The binder covered a patch of small ribosomal subunit protein eS24 from Nitrososphaerota where a loop between two strands lay beside a helical segment. The loop presented valine and isoleucine among polar neighbours, and the helical segment presented isoleucine and phenylalanine. The starting design, an 84-residue minibinder, met this surface with its first and third helices.

Target sequence: MGIKMLEKLSESRNDVIGRSELILVADVDGGTPSRGETIKAVSELLKIDTNRLALVRIKPSFGSSKTLINVRVYDTPEALLIFEPRYRLIRQGLLEPKKEKGRAAS

Starting design: TPKENIKELIELLEELKERFPPKAKKKIDEAIKEVKEYLKELESEESTPGSGPPTLPPTPPEVTVEEIRAIFAALIKALFKALA

In silico complex, binder last:
């Protein structure tokens, strides 16, 4: 049903960009957690507002309650808004989708 | 690995500019050019370790990284204003 444990496994820092890429492991009950549940749990673990976090990937493991999570942490919310693609910002609730906007074609 | 970090920044900036209008692309290109010049200075210094200057000290890597970070920070602020 949810994330029972969340722990940081590794961190790779690029201090020129002002960004860290983290790999976390979650012990989850009942399957892969939603992206909303995941980013909230990461935000609480790291004590970092979601406006500085980008949820890149959630990768479940077959036959295990473990799920791998790739997160990017930016030093400033401005950097996140600039570097992350718009669809990811919308998915995380950091940017509102345009009203009646057609789907982008190729 | 400051050189690797700088190269990653350049790749990120090149990727980023495709998502911005022409005036912003120009600012990104200018930043890329400046960052590449600083990277070139770092690579040149590394390529000639035994020919360390009898007259001029080489630029320390920390100073070059700080200058690139300043260029990047200024670019971020300019791009953020363009989005707002």
């Amino acid at each position: 049903m949810g994330i029972k444990m969340l722990e940081k496994l590794s961190e790779s820092r690029n201090d020129v960009i002002g960004r860290s890429e983290l790999i976390l492991v979650a012990d989850v009950d009942g399957g892969t957690p939603s992206r909303g549940e995941t980013i909230k749990a990461v935000s609480e673990l790291l004590k970092i507002d979601t406006n500085r976090l980008a949820l890149v990937r959630i990768k479940p493991s077959f036959g295990s309650s473990k799920t791998l999570i790739n997160v990017r942490v930016y030093d400033t919310p401005e950097a996140l808004l600039i570097f992350e693609p718009r669809y990811r910002l919308i998915r995380q609730g950091l940017l509102e989708p345009k009203k009646e906007k057609g789907r982008a074609a190729s | 690995t400051p050189k690797e970090n700088i190269k990653e920044l350049i790749e990120l900036l090149e990727e980023l500019k495709e998502r911005f209008p022409p005036k912003a692309k120009k600012k990104i290109d200018e930043a890329i050019k400046e960052v590449k010049e600083y990277l070139k200075e770092l690579e040149s210094e590394e390529s000639t370790p035994g020919s360390g200057p009898p007259t001029l000290p080489p630029t320390p890597p920390e100073v070059t990284v700080e200058e690139i970070r300043a260029i990047f920070a200024a670019l971020i602020k300019a791009l953020f204003k363009a989005l707002a």

All structures here were predicted, and each outcome came from scoring a modelled interface rather than from measurement. Each step was compared with the parent, the best design up to that point.

## Step 1: L16I

L16I, in helix 1, scored above the parent and was carried forward. Leucine had touched target Ile82 and Phe83, whereas isoleucine touched only Phe83, and binder Arg19 gained a hydrogen bond to the backbone of target Glu84. A side chain branched nearer the backbone may have let this end of the helix settle more favorably.

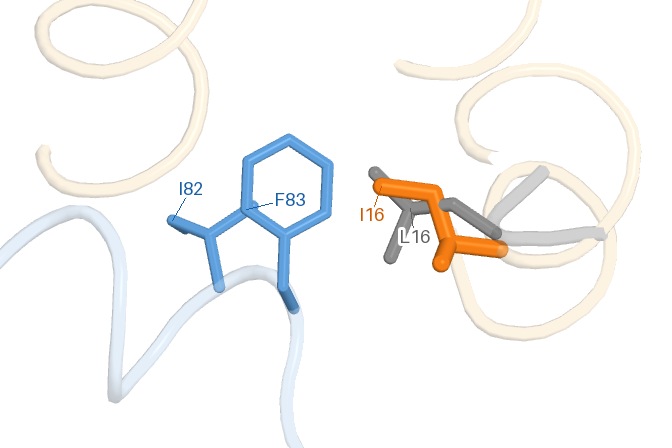
L16I beside target Ile82 and Phe83, with the old side chain gray, the new one orange and target residues blue. Only one of the repeated predictions is pictured each time, with dashes for its possible hydrogen bonds; the text counts only contacts that most of the models share.

## Step 2: I6Q

I6Q scored far below the parent and was discarded. Early in helix 1, the isoleucine had rested against target Val16; with glutamine, the binder could not be placed reliably. A polar amide probably made a poor partner for the valine.

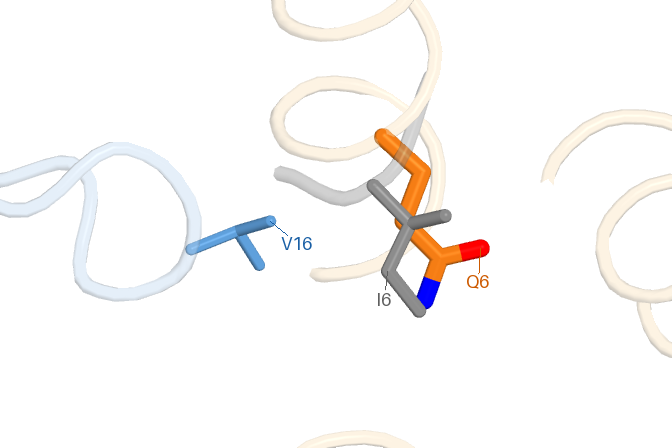
I6Q beside target Val16.

## Step 3: E8I and L79M

Together, E8I and L79M scored far below the parent. In helix 1, binder Glu8 had hydrogen-bonded to target Asn14, touched Ile17 and formed a salt bridge with target Arg19, despite the like-charged Glu21 nearby. In helix 3, binder Leu79 had touched target Ile82. The variant had no dependable binding position. Losing glutamate's polar interactions was a plausible cause, but neither mutation was tested alone.

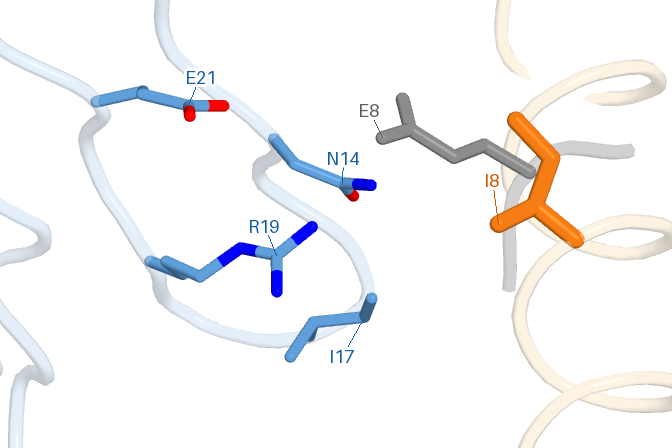
E8I with target Asn14, Ile17, Arg19 and Glu21.

## Step 4: I76V

The helix 3 mutation I76V scored about level with the parent and was not kept. Isoleucine had reached target Glu78, Ile82 and Phe83, while the shorter valine reached only Ile82. The extra reach apparently contributed little.

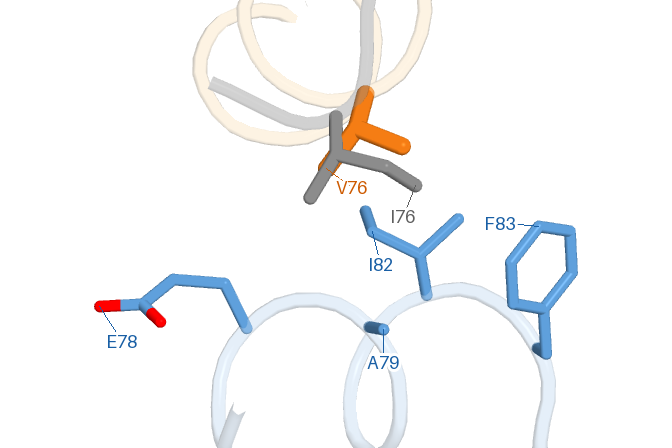
I76V with target Glu78, Ala79, Ile82 and Phe83.

## Step 5: F80V

F80V left the score essentially unchanged, and the parent stayed. Late in helix 3, phenylalanine had lain against target Glu78 and Leu81; valine met Glu78 and Ile82. An aromatic ring seemed dispensable here.

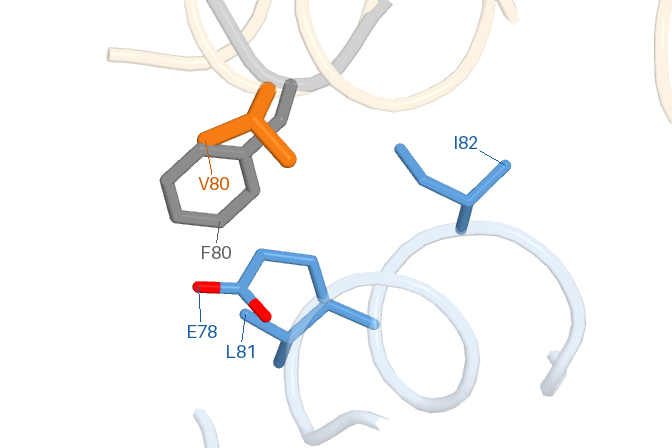
F80V beside target Glu78, Leu81 and Ile82.

## Step 6: R19Y

With R19Y, the design scored far below the parent. At the end of helix 1, binder Arg19 had hydrogen-bonded to the backbone of target Ile82, Phe83 and Glu84, and the tyrosine variant gave no trustworthy complex. Arginine can donate hydrogen bonds to several carbonyl oxygens at once, which a rigid ring with one hydroxyl probably could not reproduce.

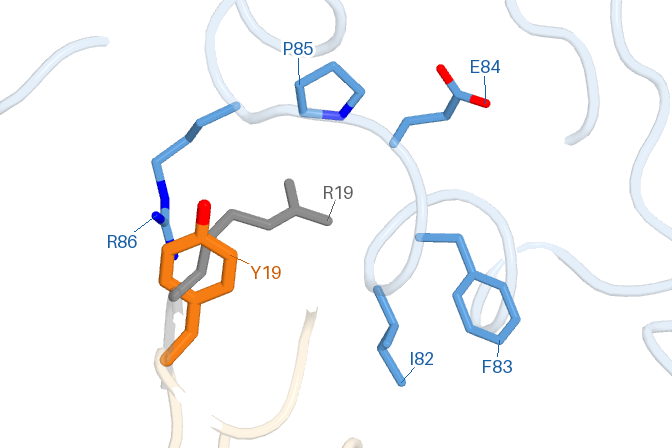
R19Y with the target segment from Ile82 to Arg86.

## Step 7: I16V

I16V scored on a par with the parent, so isoleucine remained. Both side chains touched target Phe83. Both are also hydrophobic and branched at the beta carbon, suggesting that shape mattered more than length at this helix 1 position.

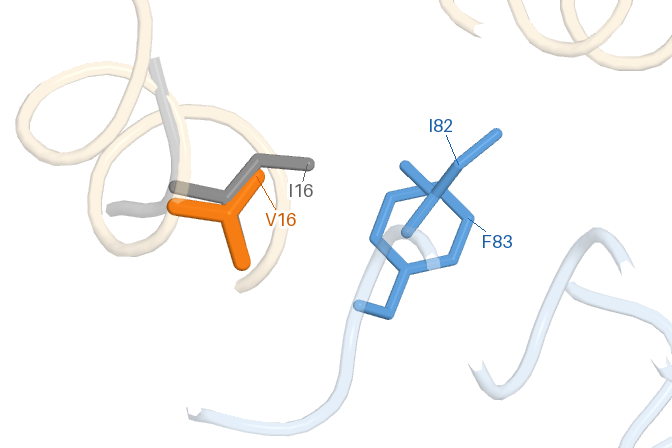
I16V beside target Ile82 and Phe83.

## Step 8: N5Y and E8M

The helix 1 pair N5Y and E8M scored far below the parent. Binder Asn5 had made a backbone hydrogen bond to target Asn14 and nestled against Asn14 and Val16, while binder Glu8 had bonded to target Asn14 and Arg19. The variant's placement was uncertain. Methionine could not supply the salt bridge, and tyrosine may have crowded the loop, but their effects could not be separated.

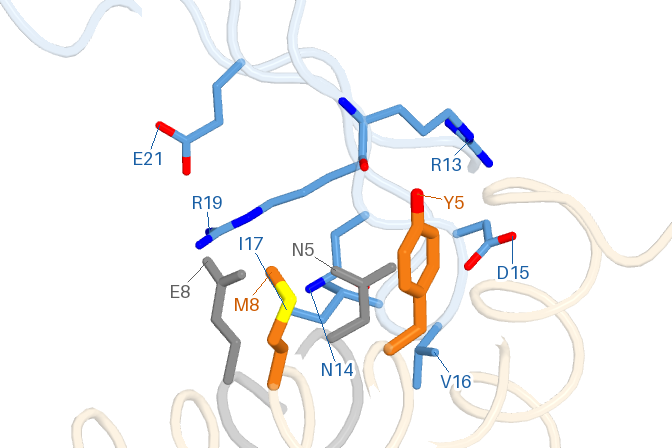
N5Y and E8M laid onto the parent's pose, near target Asn14, Val16, Ile17 and Arg19.

## Step 9: F72R

F72R scored far above the parent and was adopted. From helix 3, phenylalanine had contacted target Ile17 and Phe83. Arginine kept the Ile17 contact and added hydrogen bonds to the backbone of target Asp15, Val16 and Ile17. Its aliphatic stem likely preserved some packing while its guanidinium tip satisfied the loop's carbonyl groups.

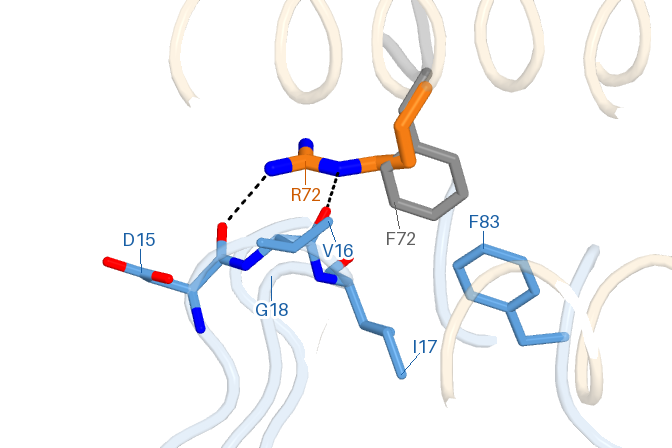
F72R with target Asp15, Val16, Ile17, Gly18 and Phe83.

## Step 10: N5D and A84Q

Combining N5D with A84Q gave a score above the parent's, and both were carried forward. Binder Asp5 retained asparagine's backbone hydrogen bond to target Asn14 and its packing with Asn14 and Val16. At the binder's C terminus, neither alanine nor glutamine engaged the target consistently. The contacts did not explain the gain or assign it to either mutation.

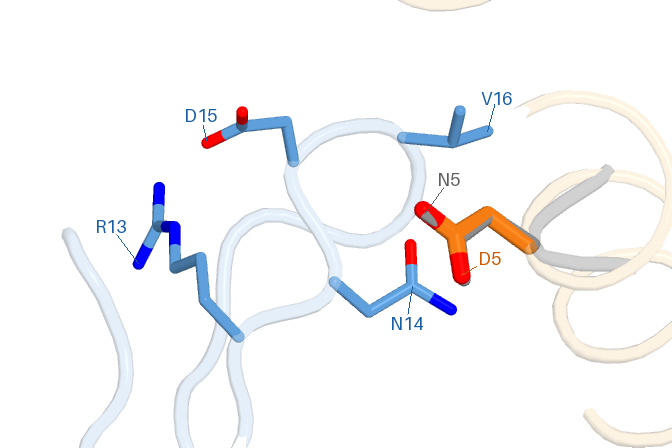
N5D beside target Arg13, Asn14, Asp15 and Val16.

## Step 11: L12P

L12P scored far below the parent. Leucine had bridged target Ile17 and Phe83, linking the two halves of the site, and the proline variant could not be positioned with confidence. Lacking a backbone amide hydrogen, proline probably disrupted the middle of helix 1.

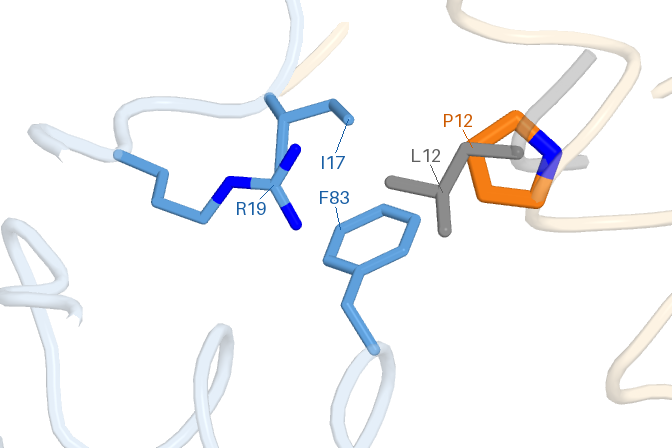
L12P with target Ile17, Arg19 and Phe83.

## Step 12: F20V

The score for F20V fell far below the parent's. In the loop after helix 1, phenylalanine had leaned on target Ile82. Valine made no lasting contact, and binder Leu83 also lost its hold on Ile82. The large ring may have both reached the target and supported nearby packing.

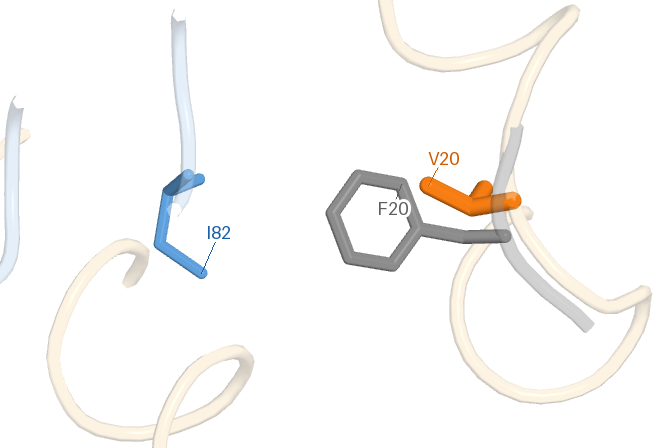
F20V beside target Ile82.

## Step 13: I76V

Tried in the newer parent, I76V again scored about level and was set aside. Valine kept contact with target Glu78, Ala79 and Phe83 but lost Ile82, while binder Arg72 gained contact with target Phe83. Either hydrophobic side chain seemed adequate.

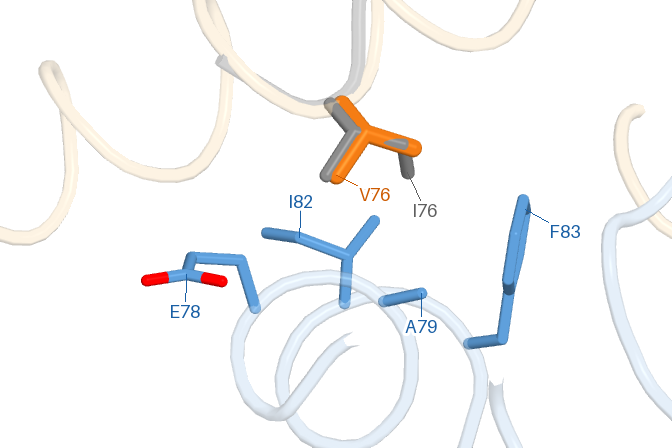
I76V among target Glu78, Ala79, Ile82 and Phe83.

## Step 14: R69A and F80Y

R69A with F80Y, both in helix 3, scored much like the parent, which was retained. Binder Arg69 had touched target Asp15, whereas alanine only grazed Asp15 and Val16. Tyrosine preserved phenylalanine's contacts with target Glu78 and Leu81. Target Val16 exchanged binder Asp5 and Ile6 for Val65 and Ile68, so losses and gains may have balanced.

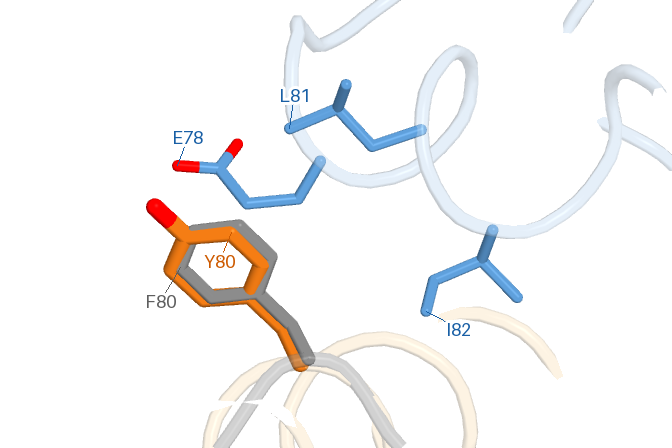
F80Y beside target Glu78, Leu81 and Ile82.

## Step 15: T1S and F80M

T1S and F80M together roughly matched the parent's score and were not kept. The binder's first residue had no stable target contact in either form. Methionine retained target Glu78 and Leu81 and added Ile82, which binder Ile76 released. Position 80 again appeared accommodating.

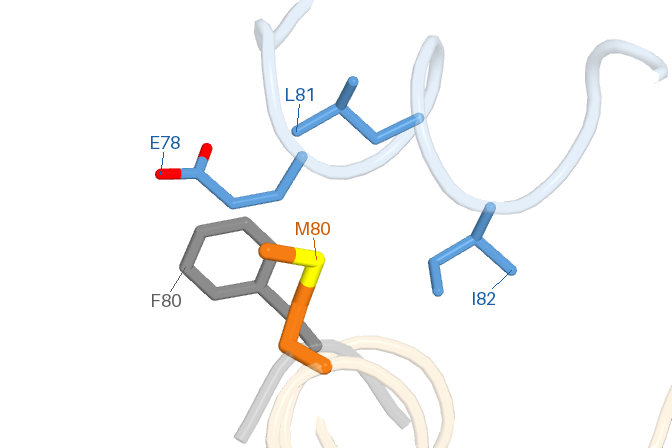
F80M with target Glu78, Leu81 and Ile82.

## Step 16: R19F

R19F scored below the parent. The arginine had hydrogen-bonded to the backbone of target Phe83 and Glu84 and rested against Pro85; phenylalanine made no persistent contact. Elsewhere, binder Val65 and Arg72 gained packing, while Ile76 lost target Ile82. As with tyrosine, losing the hydrogen bonds was the likely cost.

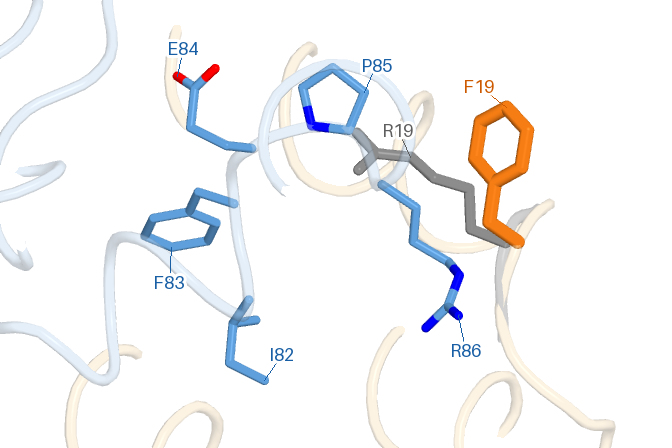
R19F alongside target Ile82 through Arg86.

## Step 17: E18P and T64I

The variant carrying E18P and T64I scored far below the parent. Neither position steadily touched the target before or after. Yet binder Phe20 and Leu83 lost target Ile82, and binder Arg72 lost its hydrogen bond to target Asp15. New contacts, including a salt bridge from binder Arg69 to target Asp75, did not compensate. Proline may have distorted helix 1, although an effect of T64I in helix 3 could not be excluded.

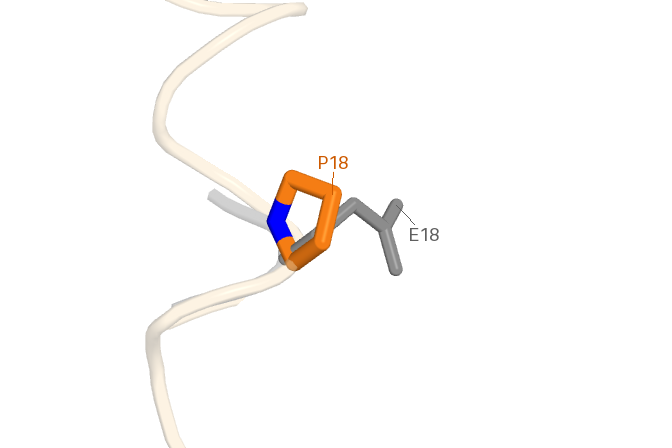
E18P, with no target residue near enough to be drawn.

## The final design

The best design arose in step 10. It carried L16I, F72R, N5D and A84Q, scored far above the start and had a confidently predicted interface.

Final sequence: TPKEDIKELIELLEEIKERFPPKAKKKIDEAIKEVKEYLKELESEESTPGSGPPTLPPTPPEVTVEEIRAIRAALIKALFKALQ

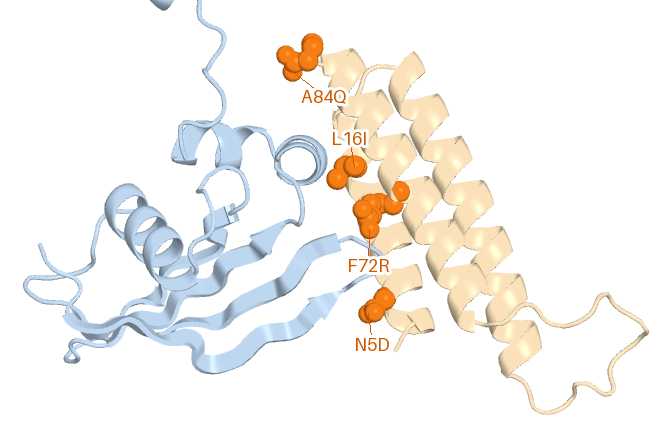
The final complex, with the target pale blue, the binder pale orange and side chains that differ from the start as orange spheres.

The predictions favored a hydrophobic center flanked by hydrogen bonds to the target's backbone. Binder Ile6, Leu9 and Leu12 covered target Val16, Ile17 and Phe83, a beta-branched residue at binder position 16 suited Phe83, and the large binder Phe20 reached target Ile82. Arginine was preferred at binder positions 19 and 72, one for each half of the site. Binder Glu8, paired with target Asn14 and Arg19, appeared worth keeping, as did binder Asp5, although both were tested only in double mutants.

Binder positions 76 and 80 tolerated the other largely hydrophobic side chains tried. For predicted binding, the changes to avoid were glutamine at position 6, aromatic rings at 19, a small side chain at 20 and, most likely, proline within helix 1.